# Minibinder design against an RNase H domain-containing protein

The target is an RNase H domain-containing protein from Aphis craccivora.

Target sequence: MNRTEPDQCQTCGKTSTVEHLICHCRKFADIRTKLNIEDNLEHALSPQPINIQKIFNYLKLTKLYQLI

Starting binder: SNKEKLVINLYNAFQSFERIVEKIKKKLKKNKELIRTAEIAALIMRIFTLMFILAFEEGQFNDELEELAKENAKRFDKSIERYREILKNA

Predicted structure:
Amino acid sequence: MNRTEPDQCQTCGKTSTVEHLICHCRKFADIRTKLNIEDNLEHALSPQPINIQKIFNYLKLTKLYQLI
Amino acid sequence: SNKEKLVINLYNAFQSFERIVEKIKKKLKKNKELIRTAEIAALIMRIFTLMFILAFEEGQFNDELEELAKENAKRFDKSIERYREILKNA
């Protein structure tokens, strides 16, 4: 049986999920500390304007925003 | 409202992009780096789409977020166009 393997984070060996990219990926831990990103996904993605701007800055600093 | 239309447009663009990613995974399945890049791009689009939807539903989608959402909508459309061209030439 052939099926496409889910993408995995090369640094952590875990599936690349929203929660992994925002809260747990070791590649970006220093950036999360600098920006005070919470390690609880619901809190990290709370929809307050200042927090959405924080997530936008995170995605730019990690160079993930460039991929879209 | 204009804000509602923008959120709906982002959701529709994100869903279109997810369909493109599935076509890439099927048609270009040996190009693992392209697939990885496309899947991460879809996750990023999902993050913004979700946050803008929640902000709109909670009454927090202000004019500053509207400008960010417009920027994202343009970027989503350009990304869709780029990946469709890749599929066309594959």
């Amino acid at each position: 049986m052939n099926r496409t393997e889910p993408d995995q984070c090369q640094t952590c060996g875990k599936t690349s999920t929203v929660e992994h990219l925002i809260c747990h990926c070791r590649k970006f831990a220093d950036i999360r500390t600098k920006l005070n990103i919470e390690d609880n996904l619901e809190h990290a993605l709370s929809p307050q304007p200042i927090n959405i701007q924080k997530i936008f800055n995170y995605l730019k600093l990690t160079k993930l925003y460039q991929l879209i | 409202s204009n804000k509602e239309k923008l959120v709906i447009n982002l959701y529709n663009a994100f869903q279109s992009f997810e369909r493109i990613v599935e076509k890439i995974k099927k048609k270009l399945k040996k190009n693992k780096e392209l697939i990885r890049t496309a899947e991460i791009a879809a996750l990023i689009m999902r993050i913004f789409t979700l946050m803008f939807i929640l902000a709109f539903e909670e009454g927090q989608f202000n004019d500053e977020l509207e400008e960010l959402a417009k920027e994202n909508a343009k970027r989503f459309d350009k990304s869709i166009e780029r990946y469709r061209e890749i599929l066309k030439n594959a």

All structures and binding effects here are computed predictions, not experimental measurements.

## Trial 1

The binder changes I to L at position 47, F to L at 52 and N to L at 72. It ranks lower than the starting design, which serves as the reference. Residue 47 trades target V18 for L45, while 52 still touches target I52. Leucine 72 cannot keep asparagine's hydrogen bond to target Y65, a possible cost.

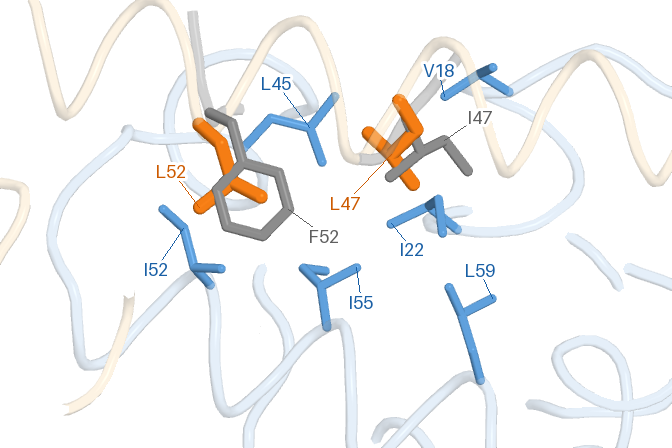
I to L at 47 and F to L at 52 (old gray, new orange), with target V18, L45 and I52 (blue). Here and below, any dashes link polar atoms that lie close in one sampled model; the description keeps to bonds found in a majority of the models.

## Trial 2

With R to L at position 36, M to F at 51, Q to Y at 60 and E to R at 71, predicted affinity decreases sharply. No reliable pose emerges. Leucine cannot form the salt bridge to target D7, and rigid phenylalanine may fit poorly among target L45, I52 and I55.

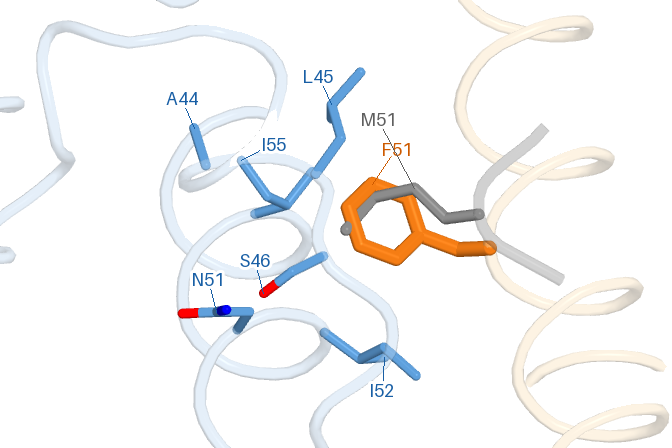
M to F at 51, beside target L45, I52 and I55.

## Trial 3

Mutating I to R at position 47, L to N at 65 and R to Q at 75 is predicted to be strongly deleterious. Arginine 47 brings charge against hydrophobic target V18 and L45, probably unfavorably. Glutamine 75 keeps a hydrogen bond to the target backbone at I68 but loses those at Y65 and Q66.

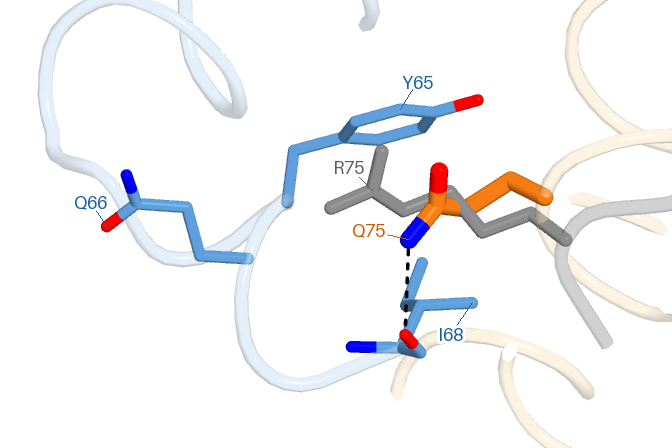
R to Q at 75, with target Y65, Q66 and I68.

## Trial 4

This variant combines L to A at position 43, F to H at 48, E to R at 58 and R to Q at 75. It scores far below the reference. Its placement is uncertain, but alanine is probably too short to replace leucine against target S16, T17, V18 and L21.

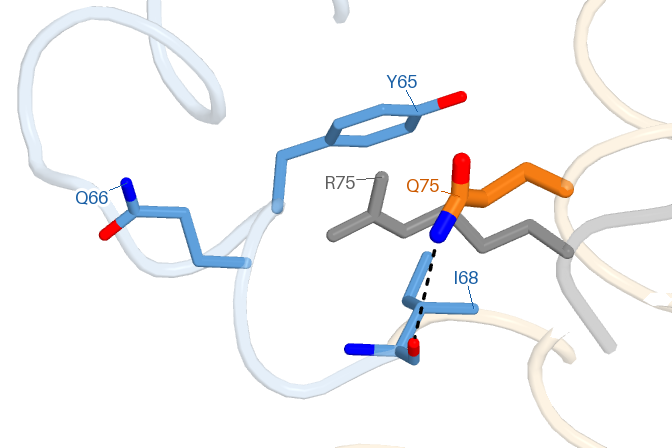
R to Q at 75, near target Y65, Q66 and I68.

## Trial 5

The mutations are R to K at position 46, F to T at 48 and Y to L at 83. The variant ranks higher and becomes the reference. Lysine 46 rests against target V18, which arginine only grazed. The smaller threonine 48 keeps target F56 but releases L59 and Y65, while binder I44 gains target Y65 and binder F52 gains target F56. Residue 83 makes no lasting contact. Repacking may explain the gain, though no mutation is isolated.

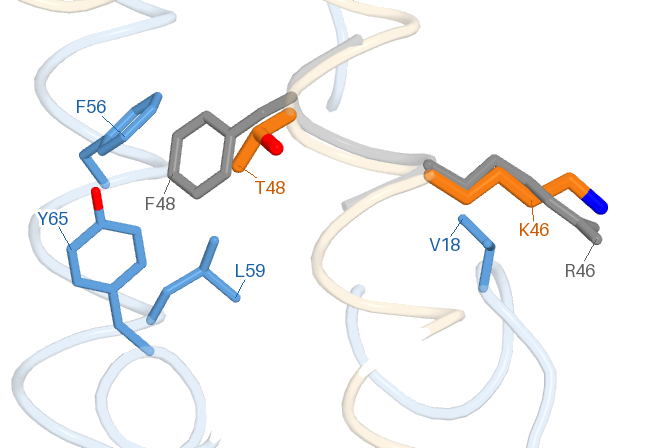
F to T at 48 and R to K at 46, with target V18, F56, L59 and Y65.

## Trial 6

Changing R to N at position 36, I to Y at 47, M to E at 51 and N to L at 72 greatly decreases predicted affinity. Tyrosine adds contacts, including a hydrogen bond to the backbone of target A44. However, glutamate puts a likely costly charge against target L45 and I52, residue 36 leaves target D7, and 72 loses its bond to target Y65.

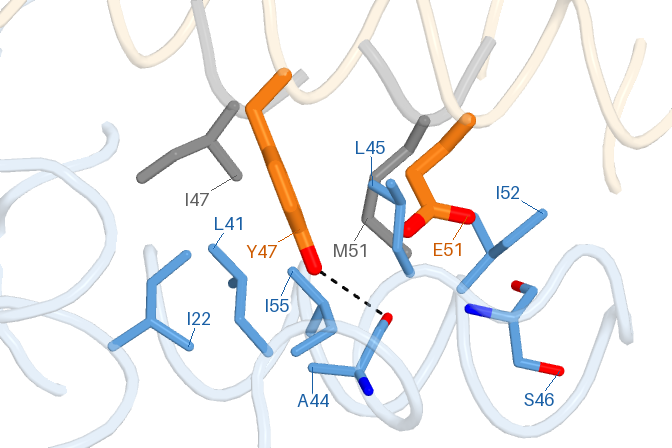
I to Y at 47 and M to E at 51, among target I22, A44, L45 and I52.

## Trial 7

A binder with L to Y at position 50, Q to I at 60 and L to I at 68 is predicted to bind worse. Isoleucine 60 adds target P47, residue 68 keeps target F56, and tyrosine 50 finds no stable partner. Losses elsewhere may matter more, including binder L65 against target P49 and binder N72 against target F56.

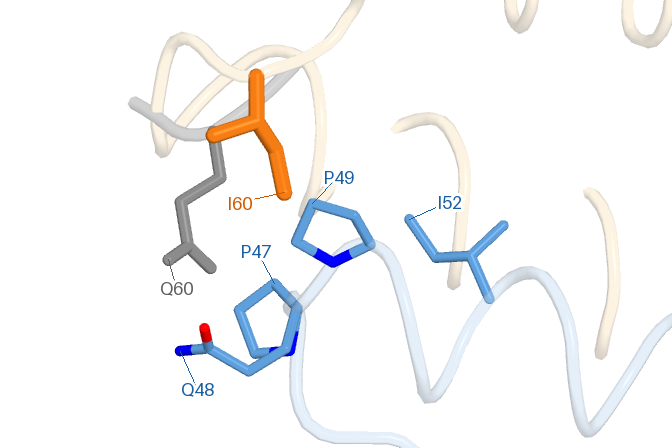
Q to I at 60, beside target P47, Q48 and P49.

## Trial 8

Together, L to M at position 43, M to R at 45, F to M at 52 and R to E at 75 rank far lower. Residue 43 exchanges target S16, T17 and L21 for V18 alone. Binder residues 44, 45 and 75 all lose target I68, and new hydrogen bonds to target Y65 and Q66 apparently cannot compensate.

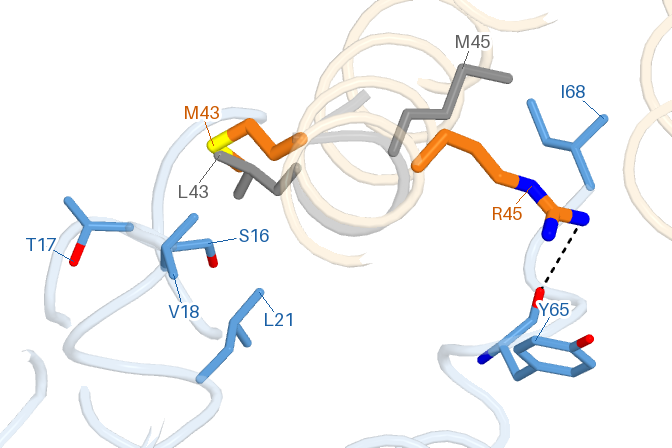
L to M at 43 and M to R at 45, with target V18, L21, Y65 and I68.

## Trial 9

The binder takes L to V at position 50, F to M at 52, L to F at 68 and R to A at 75, and scores far below the reference. Residues 52 and 68 still meet target F56. The likelier cost is alanine 75, which loses arginine's hydrogen bonds to the target backbone at Y65 and I68.

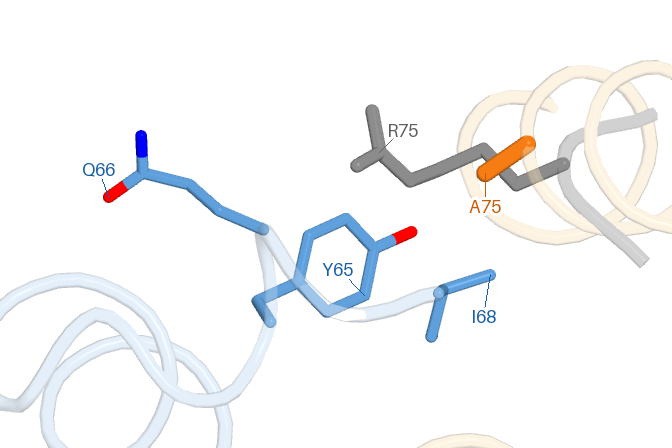
R to A at 75, facing target Y65, Q66 and I68.

## Trial 10

After L to F at position 43, L to K at 50 and N to G at 72, predicted affinity decreases steeply. The bulkier residue 43 shifts from target S16 toward V18. Glycine gives up packing with target F56 and the hydrogen bond to target Y65, and may also loosen its helix.

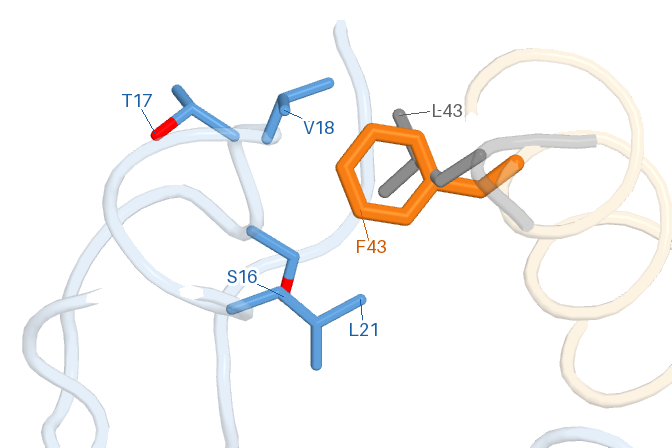
L to F at 43, against target S16, T17, V18 and L21.

## Trial 11

The combination of E to L at position 58, E to K at 64, L to K at 65 and R to K at 82 is predicted to be highly deleterious. No dependable complex results. In the reference, binder E64 hydrogen-bonds to target Q53, and binder L65 covers target P49 and I52, a nonpolar patch unlikely to suit lysine.

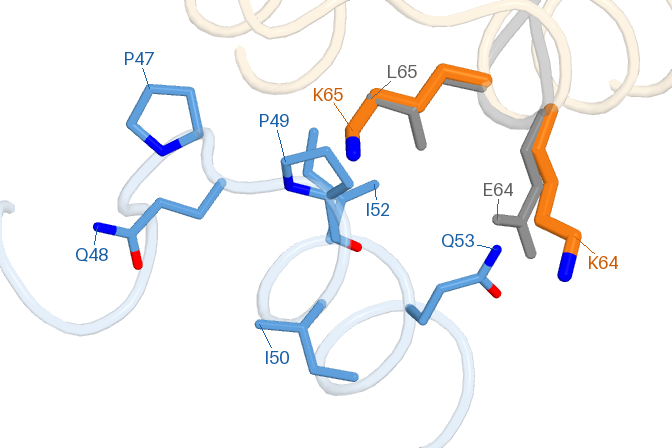
L to K at 65 and E to K at 64, overlaid on the reference pose near target P49, I52 and Q53.

## Trial 12

This trial changes I to M at position 47, M to K at 51, E to R at 58 and R to M at 75. It ranks far lower, with an unresolved binding mode. Lysine would bring charge to target L45, I52 and I55, and methionine 75 cannot reproduce arginine's hydrogen bonds. Either could contribute.

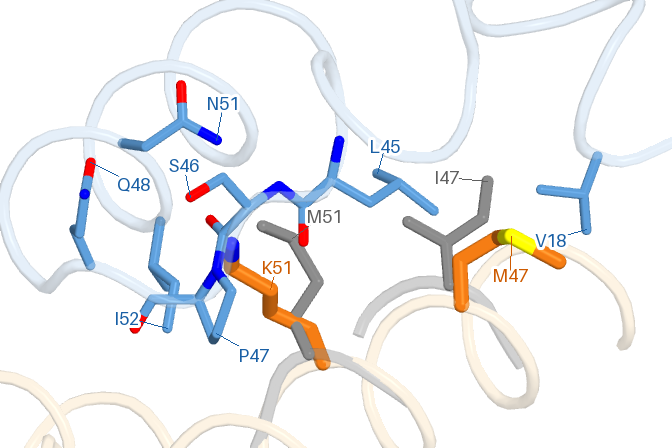
M to K at 51 and I to M at 47, overlaid on the reference pose near target V18, L45 and I52.

## Trial 13

With K to M at position 25, A to L at 41 and N to I at 72, the design is predicted to bind much worse. Residue 25 has no persistent contact. Leucine 41 gains target I68 but may crowd binder I44, which loses target L59 and Y65. Isoleucine 72 touches target Y65 without the former hydrogen bond.

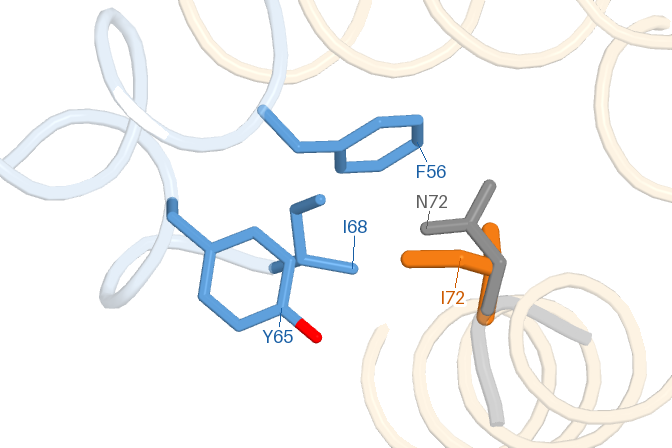
N to I at 72, beside target F56, Y65 and I68.

## Trial 14

The variant with I to K at position 44, I to V at 47, L to Y at 54 and A to Y at 55 scores far below the reference. It cannot be placed reliably. Binder I44 normally sits among target L59, L64, Y65 and I68, where burying a charge is probably costly.

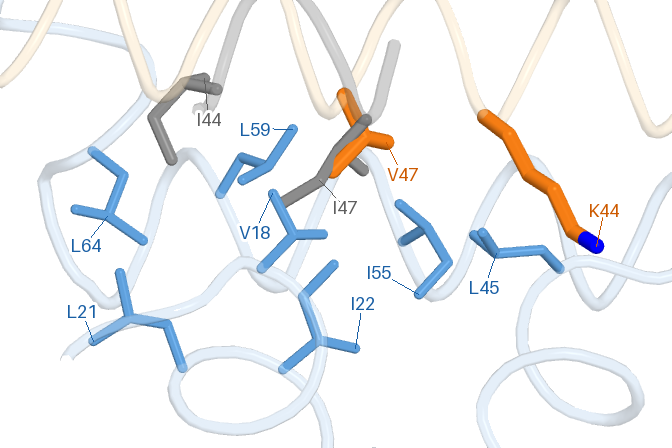
I to V at 47 and I to K at 44, with target V18, I22, L59 and L64.

## Trial 15

Mutating E to Q at position 39, L to W at 54 and N to E at 62 is predicted to be roughly neutral, so the reference stays. Tryptophan extends from target P47 to E42, L45 and S46, and glutamate 62 meets target P49. Residue 39 loses its backbone hydrogen bond to target D7, but also the charge repulsion. The wider contact brings no evident net benefit.

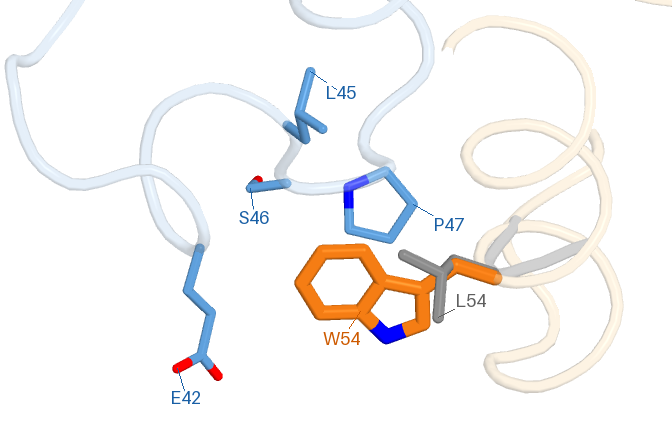
L to W at 54, along target E42, L45, S46 and P47.

## Trial 16

The mutations are M to Q at position 45, L to A at 54, A to Q at 55 and R to F at 75. Predicted affinity decreases greatly, and no trustworthy pose remains. Plausible costs are reduced packing against target I68 and P47 and the removal of arginine's hydrogen bonds.

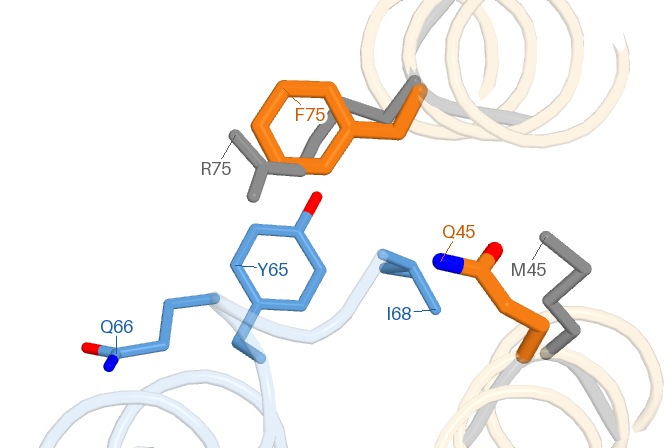
R to F at 75 and M to Q at 45, overlaid on the reference pose near target Y65, Q66 and I68.

## Trial 17

This variant carries E to R at position 39, L to V at 65, L to I at 68 and F to M at 76. It scores above the reference and replaces it. Glutamate 39 bonded to the backbone of target D7 but sat near its negative charge. Arginine instead lies against that residue and hydrogen-bonds to the backbone of target S16. Nearby, binder K32 and I35 gain target P6, and binder R36 bonds to the backbone of target E5.

Residues 65 and 68 keep their partners, while 76 loses target I68. Better charge matching is a plausible explanation, although the mutations are not separated.

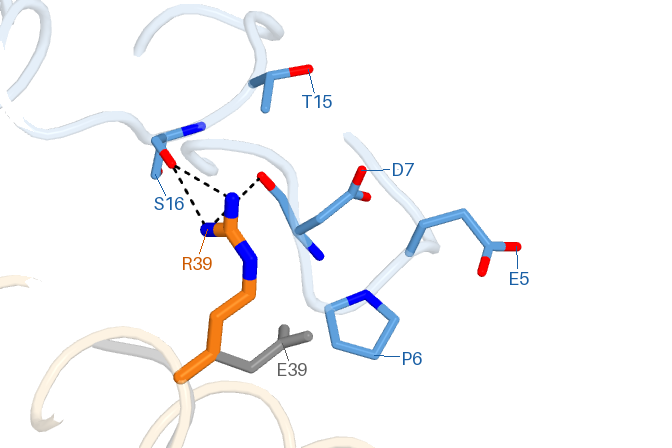
E to R at 39, with target E5, P6, D7 and S16.

## Trial 18

Changing R to W at position 39, I to V at 40, M to A at 51 and V to I at 65 makes the design rank far lower. The hydrogen bonds to target S16 and E5 disappear, while residues 40 and 65 retain their partners. Alanine 51 loses target L45 and I55 and scarcely reaches I52, probably leaving a cavity.

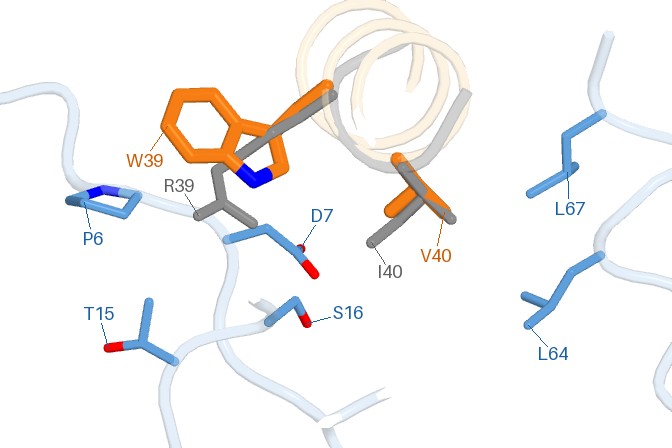
R to W at 39 and I to V at 40, near target P6, D7, S16 and L67.

## Final design

The best design comes from trial 17 and also carries the mutations of trial 5. It is predicted to bind far better than the start.

Final binder: SNKEKLVINLYNAFQSFERIVEKIKKKLKKNKELIRTARIAALIMKITTLMFILAFEEGQFNDEVEEIAKENAKRMDKSIERLREILKNA

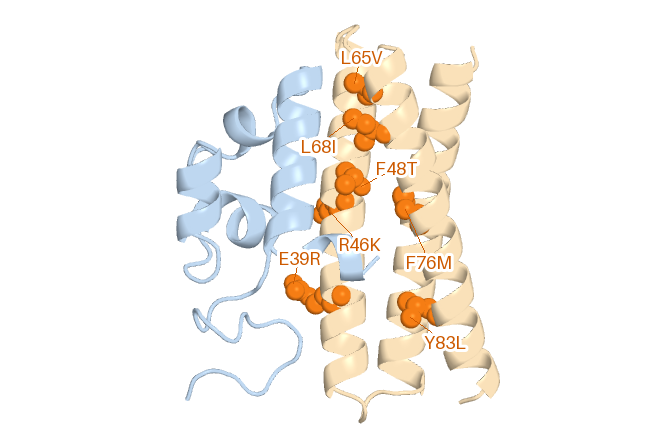
The final complex, with the target pale blue, the binder pale orange and side chains that differ from the start as orange spheres.

## What the target wants

The predictions favor an aliphatic face on the binder's second helix: L43 against target S16, T17 and L21; I44 against target L59, L64 and I68; I47 against target V18 and I22; and M51 against target L45, I52 and I55. Threonine suffices at binder position 48, and valine at 65.

Around this core they favor hydrogen bonds, from binder N72 to target Y65 and from binder R75 to the target backbone at Y65 and I68. Arginines at binder positions 36 and 39 appear to suit the target's acidic stretch around E5 and D7.

Because mutations always come in groups, these preferences are inferences. The predictions argue against putting charge into the hydrophobic core or at binder position 65, shrinking 43 or 51 or making them aromatic, and removing the hydrogen-bonding groups at 72 and 75.